# A minibinder along the strand edge of a Clostridium DUF6385 protein

The surface that the binder covered on its target, a DUF6385 domain-containing protein from Clostridium, consisted of an exposed β-strand edge, a neighbouring patch of aromatic and aliphatic side chains, and a loop with positive charges in and beside it. All structures and outcomes described here were inferred by computation, and none was observed in an experiment.

Target sequence: MDKNHFLKLKIPCGLAIVKIESFFKTIFYEVLLLLEGYECVSTPNIKVAFAHQTTIFITNESDTCQEFFVYVSPDGENYIINEPVISVHPNETEIVVPRYYSKYIRIQGKSDGEIKFRINIQQQISG

Starting sequence of the 85-residue minibinder: MSRDLSSLSAPFPFPGDEELEKIYYFVFDKIEDGNLDFIKTGELDEFLESLSDFEIEERSVSENEITFTLRLKGSNVVVTNRFRF

Structure prediction before any mutation:
Amino acid sequence: MDKNHFLKLKIPCGLAIVKIESFFKTIFYEVLLLLEGYECVSTPNIKVAFAHQTTIFITNESDTCQEFFVYVSPDGENYIINEPVISVHPNETEIVVPRYYSKYIRIQGKSDGEIKFRINIQQQISG
Amino acid sequence: MSRDLSSLSAPFPFPGDEELEKIYYFVFDKIEDGNLDFIKTGELDEFLESLSDFEIEERSVSENEITFTLRLKGSNVVVTNRFRF
Repeated sequence: MDKNHFLKLKIPCGLAIVKIESFFKTIFYEVLLLLEGYECVSTPNIKVAFAHQTTIFITNESDTCQEFFVYVSPDGENYIINEPVISVHPNETEIVVPRYYSKYIRIQGKSDGEIKFRINIQQQISG
Repeated sequence: MSRDLSSLSAPFPFPGDEELEKIYYFVFDKIEDGNLDFIKTGELDEFLESLSDFEIEERSVSENEITFTLRLKGSNVVVTNRFRF
């Protein structure tokens, strides 16, 4: 099991032997969020930094049109809206693939009244 | 048109953020180590039960898949996490 691959590298001040281990392991990570509330509901922070690919599905489970704001963040504290704002009709699903690499994503749903939505996040993570 | 990130991020905290991140790293680190005995020993169950923000509603555990469902206390918000490895 232990795969030790050694390379000799010439560096300033000497020669170094670098141990390189192959540990590519694919994890398929999936999150289902069921959210409801009034007027404005936010998801938790979604960690995307390690994902090779992230696909987000937003399903409006309410009777009214809802708007969704996808935020991206380099640090989990400072967020920028990932354009454009997404309008989803009742019982419809929209697909979002983040345009930019970031460490975190957060999604916020807005409506004039009650809001209910489902978010499926699918990630392929290579270790 | 630039956006003021500070004004957008402050108004909508999610109270379980820190615990969800702990769960992510707990499971991810165990899978990366290749030591999955934590599934059989009940260590995962003990870890999840130590969380204060969530109630555990369901869990499903197999050799290559872990799924658990958490409800944020005091709400109808449900988070289901699925790791396939």

The binder's third strand paired with the target edge from Phe28 to Leu34. Its first helix lay across target Ile27, Tyr29, Lys47 and Phe50, while the loop before that helix reached target Thr43 and Pro44. In each round, a script made changes to the best design so far, called the template, and only a variant that scored above the template replaced it. Residues belong to the binder unless marked as the target's.

## The first helix and the paired strand

Round 1 combined Tyr24Gln and Tyr25Glu in the first helix, and scored below the template. Both tyrosines had rested against target Lys47 and Phe50, with Tyr24 also reaching target Tyr29 and Tyr25 hydrogen bonding to the lysine. The binder shifted, leaving Gln24 with a hydrogen bond to that lysine's backbone and Glu25 without a lasting partner. Lost aromatic packing was a plausible cause, though the two changes could not be judged separately.

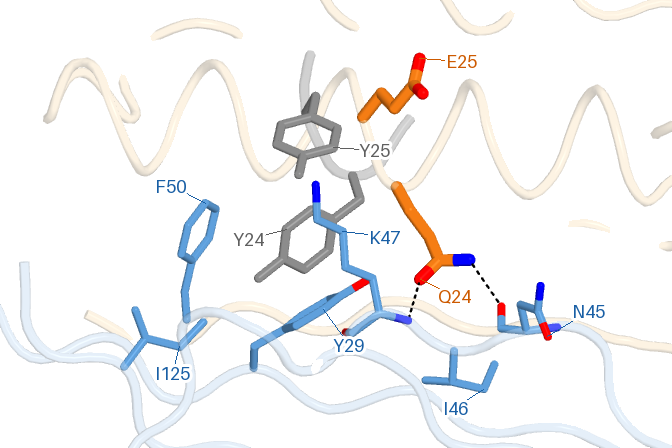
Tyr24Gln and Tyr25Glu near target Tyr29, Lys47 and Phe50, with old side chains in gray, new ones in orange and target residues in blue. These views use one predicted model apiece and draw its polar contacts as dashes; some don't hold up in repeat predictions, and the text doesn't count them.

Round 2 placed Arg82Glu in the third strand, and the variant scored far below the template. Arg82 had met target Glu30 through backbone hydrogen bonding, packing and a salt bridge. After the change, the binder could not be placed reliably. Glutamate can make the same backbone bonds, so the likely problem was that a complementary charge had become a repelling one.

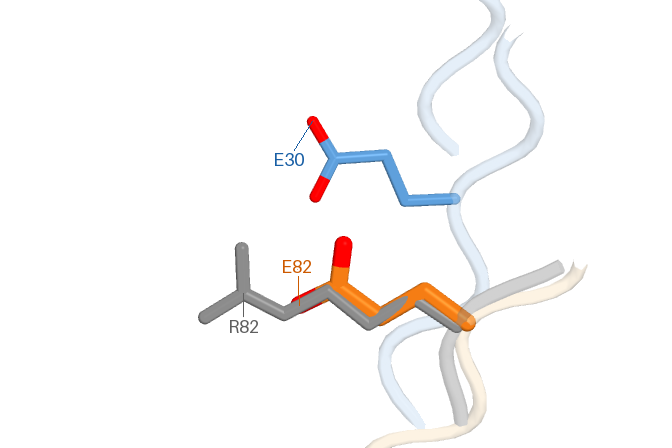
Arg82Glu beside target Glu30, with the variant laid onto the earlier design's pose.

With Leu20Ala in the first helix, round 3 scored far below the template. Leu20 had leaned on Pro44 in the target loop, and the alanine variant had no dependable binding arrangement. A methyl group was probably too short to cover the proline ring, although weaker packing within the binder could also have contributed.

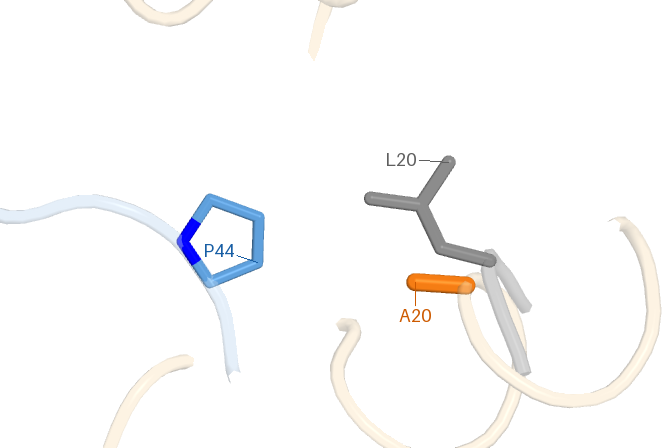
Leu20Ala next to target Pro44.

## Around the target loop

Round 4 paired Phe14Leu in the binder's leading loop with Glu32Asp in the helix, and scored far below the template. Phe14 had covered target Thr43 and Pro44, whereas Leu14 met target Ser42 in a shifted complex. Position 32 exchanged a glancing contact with target Gly127 for a backbone hydrogen bond to target Lys25, and Asn76 lost its hold on target Glu36. The aromatic ring may have helped seat the binder, but neither change was tested alone.

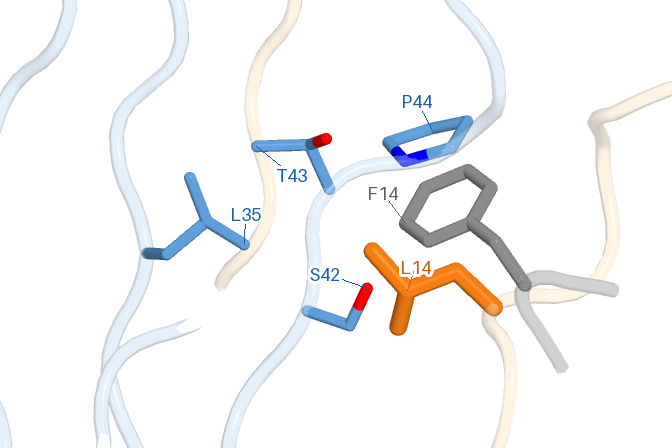
Phe14Leu among target Leu35, Ser42, Thr43 and Pro44.

The helix change Glu21Asp, in round 5, scored above the template and was carried forward. Glu21 had packed against target Lys47, formed a salt bridge with it and hydrogen bonded to target Tyr104. Asp21 kept the lysine contacts and gave up the tyrosine bond. The shorter acid may have held its charge in place with less flexibility to lose, but no new contact explained the gain.

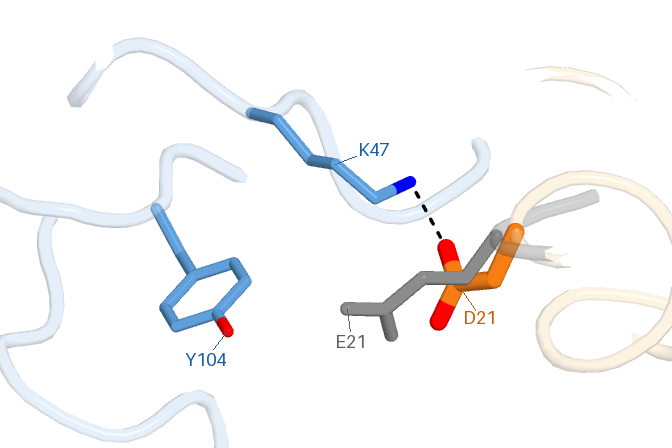
Glu21Asp with target Lys47 and Tyr104.

Round 6 brought Leu8Pro into the leading loop and Phe28Leu into the helix. The pair scored above the template, and both were kept. Leu8 had only grazed target Tyr71, and Pro8 made no persistent contact. Leu28 still lay against target Ile27 and Ile125 but no longer reached target Tyr29. Proline might have stiffened the loop, or leucine might have fitted the aliphatic patch more comfortably; the contacts did not decide between them.

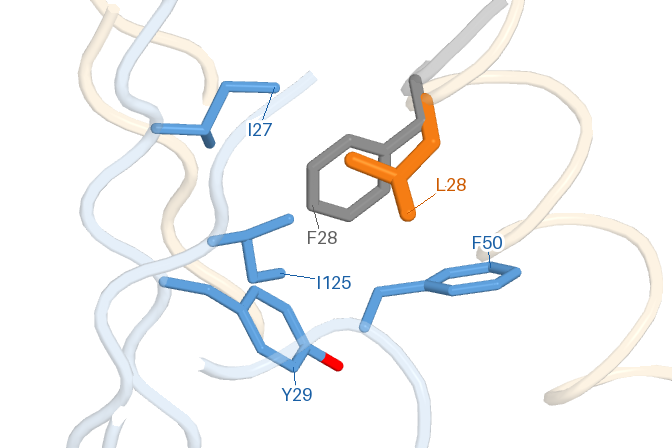
Phe28Leu among target Ile27, Tyr29, Phe50 and Ile125.

In round 7, Pro13Gln in the loop and Asp21Tyr in the helix together scored far below the template. Pro13 had lightly brushed target Arg106, and Asp21 had supplied the salt bridge to target Lys47. No trustworthy placement emerged for the variant. Replacing a small acid with a bulky neutral ring would remove that charge pairing, while losing proline could loosen the loop, and either might have been responsible.

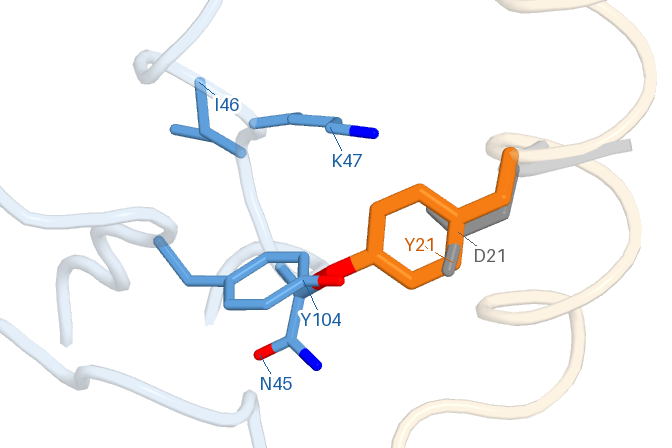
Asp21Tyr near target Asn45, Ile46, Lys47 and Tyr104.

## Across the helix and strand faces

Round 8 joined Asp21Glu to the strand change Val78Thr and scored about level with the template, which stayed in place. Glu21 lay against target Lys47 and regained the hydrogen bond to target Tyr104, in place of the aspartate's salt bridge. Thr78 preserved the backbone pairing with target Leu34 but lost valine's packing there. Threonine is also β-branched and suits a strand, which may explain the tolerance, although opposing effects could have cancelled.

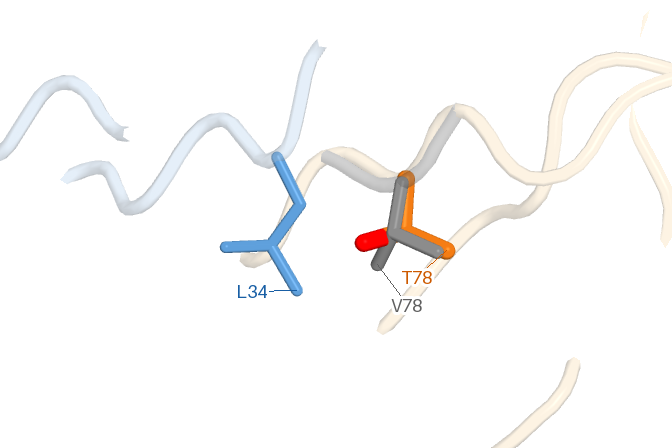
Val78Thr beside target Leu34.

Arg3Phe near the N-terminus and Tyr25Asp in the helix made up round 9, which scored far below the template. Arg3 had no regular partner, and Phe3 only skimmed target Ser42. Asp25 formed a salt bridge with target Lys47 but lost the tyrosine's packing against that residue and target Phe50. The binder moved, with Asp17 and Asp21 picking up contacts to target Asn45 and Tyr104, respectively. Together with round 1, this suggested that an acid was a poor substitute for the ring at position 25, even beside a lysine.

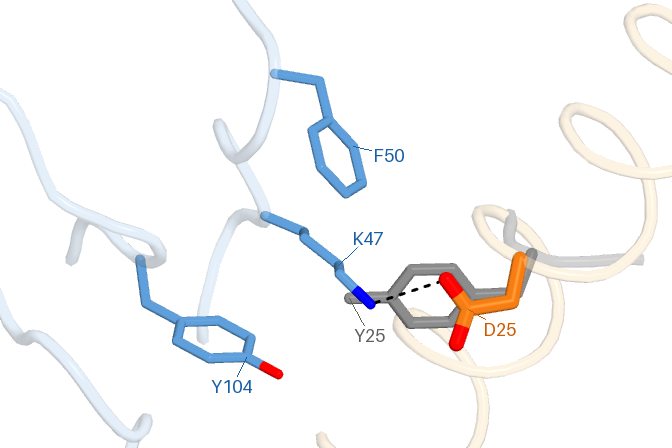
Tyr25Asp with target Lys47, Phe50 and Tyr104.

Round 10 tested Asp21Glu with Phe83His in the third strand, and the result scored far below the template. Asp21 had paired with target Lys47, and Phe83 had nestled against target Ile27 and Tyr29; the variant's position on the target was too uncertain to interpret. Because Glu21 had allowed a well-defined complex before, suspicion fell mainly on histidine, a smaller and more polar ring in a hydrophobic site.

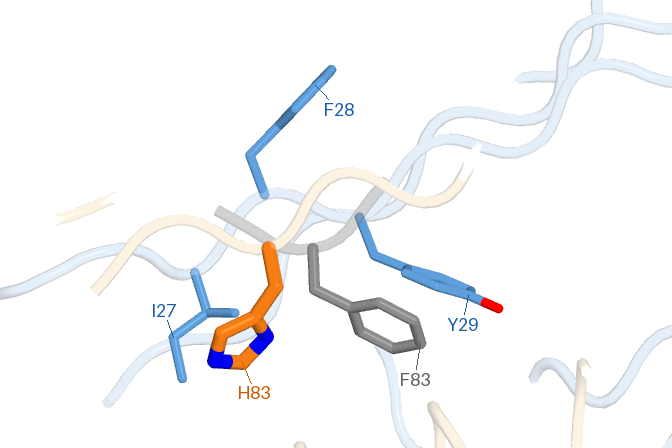
Phe83His near target Ile27, Phe28 and Tyr29.

## The helix end and the flanking loops

In round 11, Glu32Leu at the end of the helix scored on a par with the template and was not retained. Leucine turned faint contacts with target Ile27 and Gly127 into fuller packing, while Leu28 moved from target Ile27 to target Phe50. Hydrophobic contact seemed to have been redistributed with little net benefit.

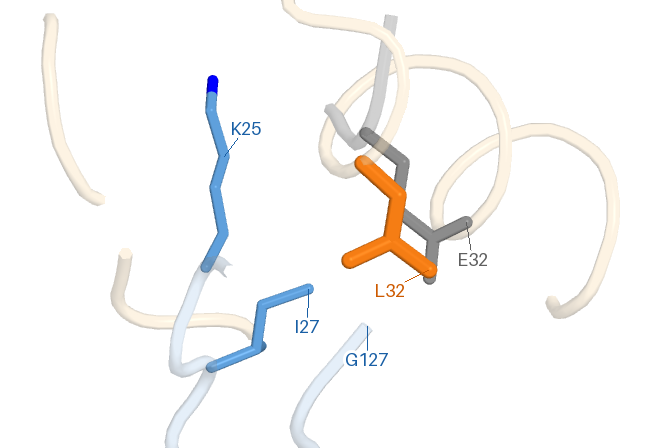
Glu32Leu with target Lys25, Ile27 and Gly127.

Round 12 combined Phe14Ile in the leading loop with Leu28Gln in the helix, scoring far below the template. Ile14 left target Thr43 and Pro44 for target Cys40, Val41 and Ser42. Gln28 left target Ile27 and Ile125 for target Tyr29, Lys47 and Phe50, hydrogen bonding to the lysine's backbone. The displaced binder gained contacts through Pro8, Asp21 and Tyr24, but lost the salt bridges from Asp17 to target Arg106 and from Asp21 to target Lys47, as well as Asp17's bond to target Asn45. The new contacts apparently could not compensate, whichever change drove the movement.

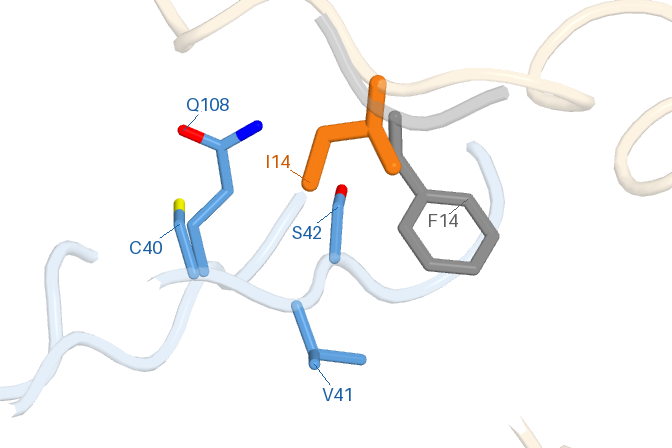
Phe14Ile near target Cys40, Val41, Ser42 and Gln108, with the old binder laid onto the new pose.

Round 13 introduced Arg3Phe with Val77Asn, in the loop entering the third strand. This variant scored above the template and replaced it. Asn77 maintained valine's packing against target Leu35 and added a hydrogen bond to the backbone of target Glu36, while position 3 remained unengaged. Elsewhere, Phe14 reached target Leu35, Tyr25 bonded to target Tyr104, Leu28 traded target Ile27 for target Phe50, and Val78 lost its packing against target Leu34. The new amide bond offered the most direct explanation, though its effect was not isolated.

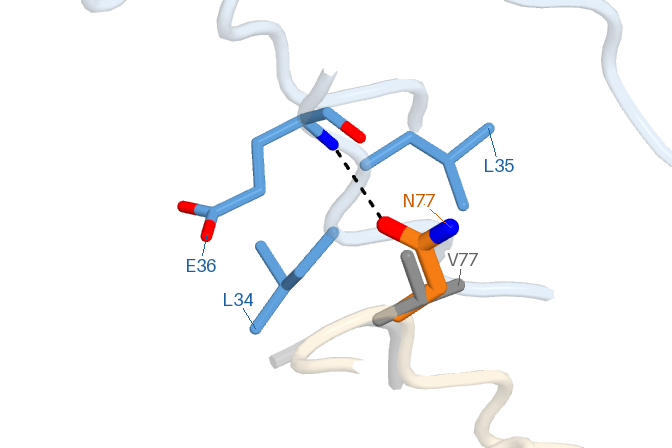
Val77Asn alongside target Leu34, Leu35 and Glu36.

When round 14 applied Tyr24Gln in the helix and Val78Thr in the strand, the design scored about the same as the template, and neither change was kept. Gln24 stayed against target Tyr29 and Lys47 and hydrogen bonded to both, while Thr78 retained the backbone pairing with target Leu34. Tyr25 lost its bond to target Tyr104 but settled against the lysine, and Leu28 reached target Tyr29. Glutamine thus appeared tolerable at position 24, pointing to Tyr25Glu as the likelier liability in round 1, albeit on a different template.

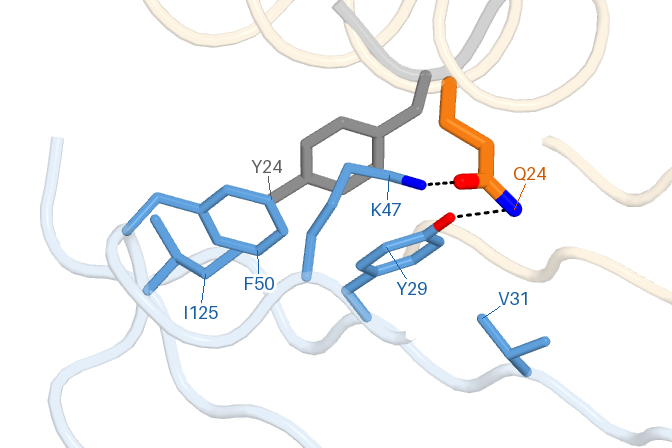
Tyr24Gln among target Tyr29, Val31, Lys47, Phe50 and Ile125.

Leu5His in the leading loop and Glu32Arg in the helix, the changes of round 15, scored roughly even with the template and were set aside. Neither residue at position 5 engaged the target consistently. Arg32 kept the contact with target Gly127 and added a hydrogen bond to the backbone of target Ser126. With acidic, hydrophobic and basic residues faring similarly, position 32 looked permissive.

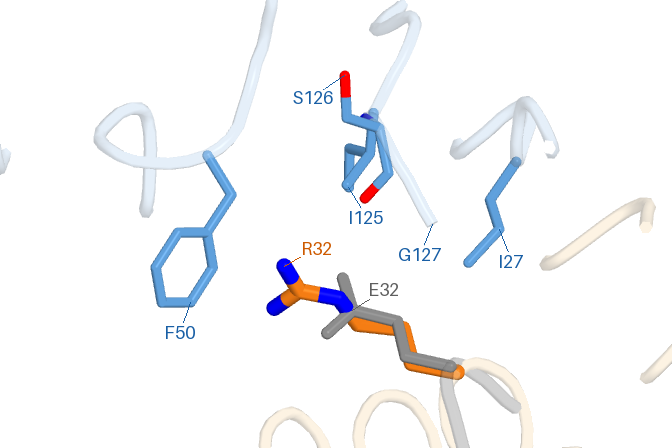
Glu32Arg near target Ile27, Ile125, Ser126 and Gly127.

Round 16 made the loop changes Phe14Met and Asn77Asp, and scored far below the template. Asp77 reproduced asparagine's contacts, though it brought a negative charge near target Glu36. Met14 kept target Pro44 but exchanged target Leu35 and Thr43 for target Ser42. Nearby, Pro11 lost target Arg106, and Phe12 left target Cys40 and Ser42 to bond with that arginine through its backbone. Asp17 and Asp21 gained contacts with target Asn45 and Tyr104, respectively. Either the rearranged loop or charge repulsion could have accounted for the drop.

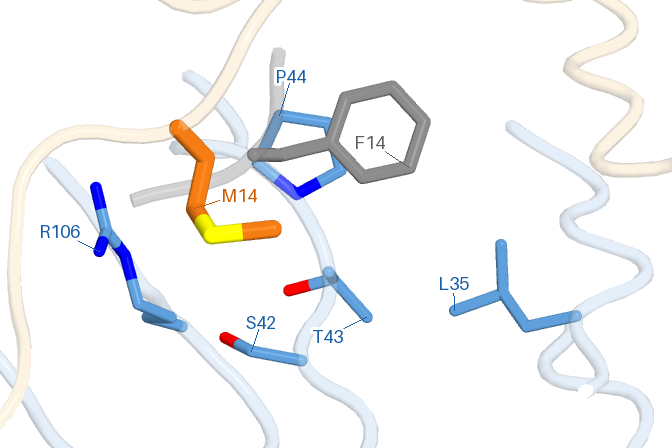
Phe14Met among target Leu35, Ser42, Thr43, Pro44 and Arg106.

## The whole interface

The best design was the template established in round 13, carrying Arg3Phe, Leu8Pro, Glu21Asp, Phe28Leu and Val77Asn. It scored far above the starting design, and its interface was predicted with confidence.

Its sequence: MSFDLSSPSAPFPFPGDEELDKIYYFVLDKIEDGNLDFIKTGELDEFLESLSDFEIEERSVSENEITFTLRLKGSNNVVTNRFRF

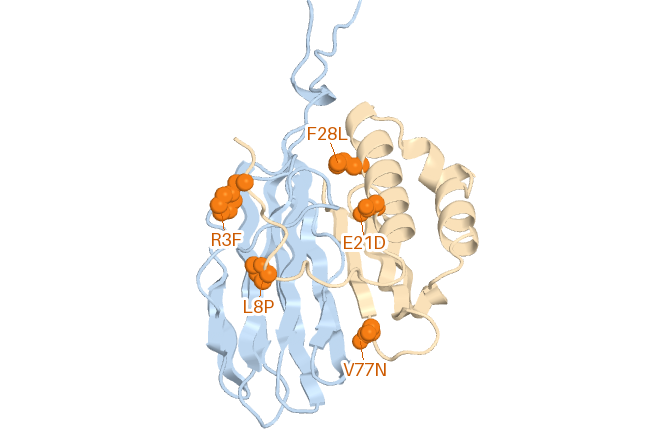
The whole final complex, with the target in pale blue, the binder in pale orange and side chains that differ from the start as orange spheres.

The predictions favored a binder whose strand paired with the target edge through positions 78, 80, 82 and 84, with arginine at 82 facing target Glu30 and, probably, a nonpolar ring at 83 against target Tyr29. At the target loop, they favored leucine at 20 over Pro44 and a short acid at 21 beside Lys47, with Asp17 bridging to target Arg106. The best design also had a hydrophobic residue at 28 and a neutral amide at 77, each of which arrived alongside another change.

Aromatic residues appeared preferable at 14, over target Thr43 and Pro44, and at 25, against target Phe50: every variant replacing either scored below its template, although each carried a second change. Positions 24, 32 and 78 allowed more freedom. For predicted affinity, the things to avoid were an acid at 82 or 25, a truncated side chain at 20, and exchanges of hydrophobic packing for polar contacts that moved the binder out of its seat.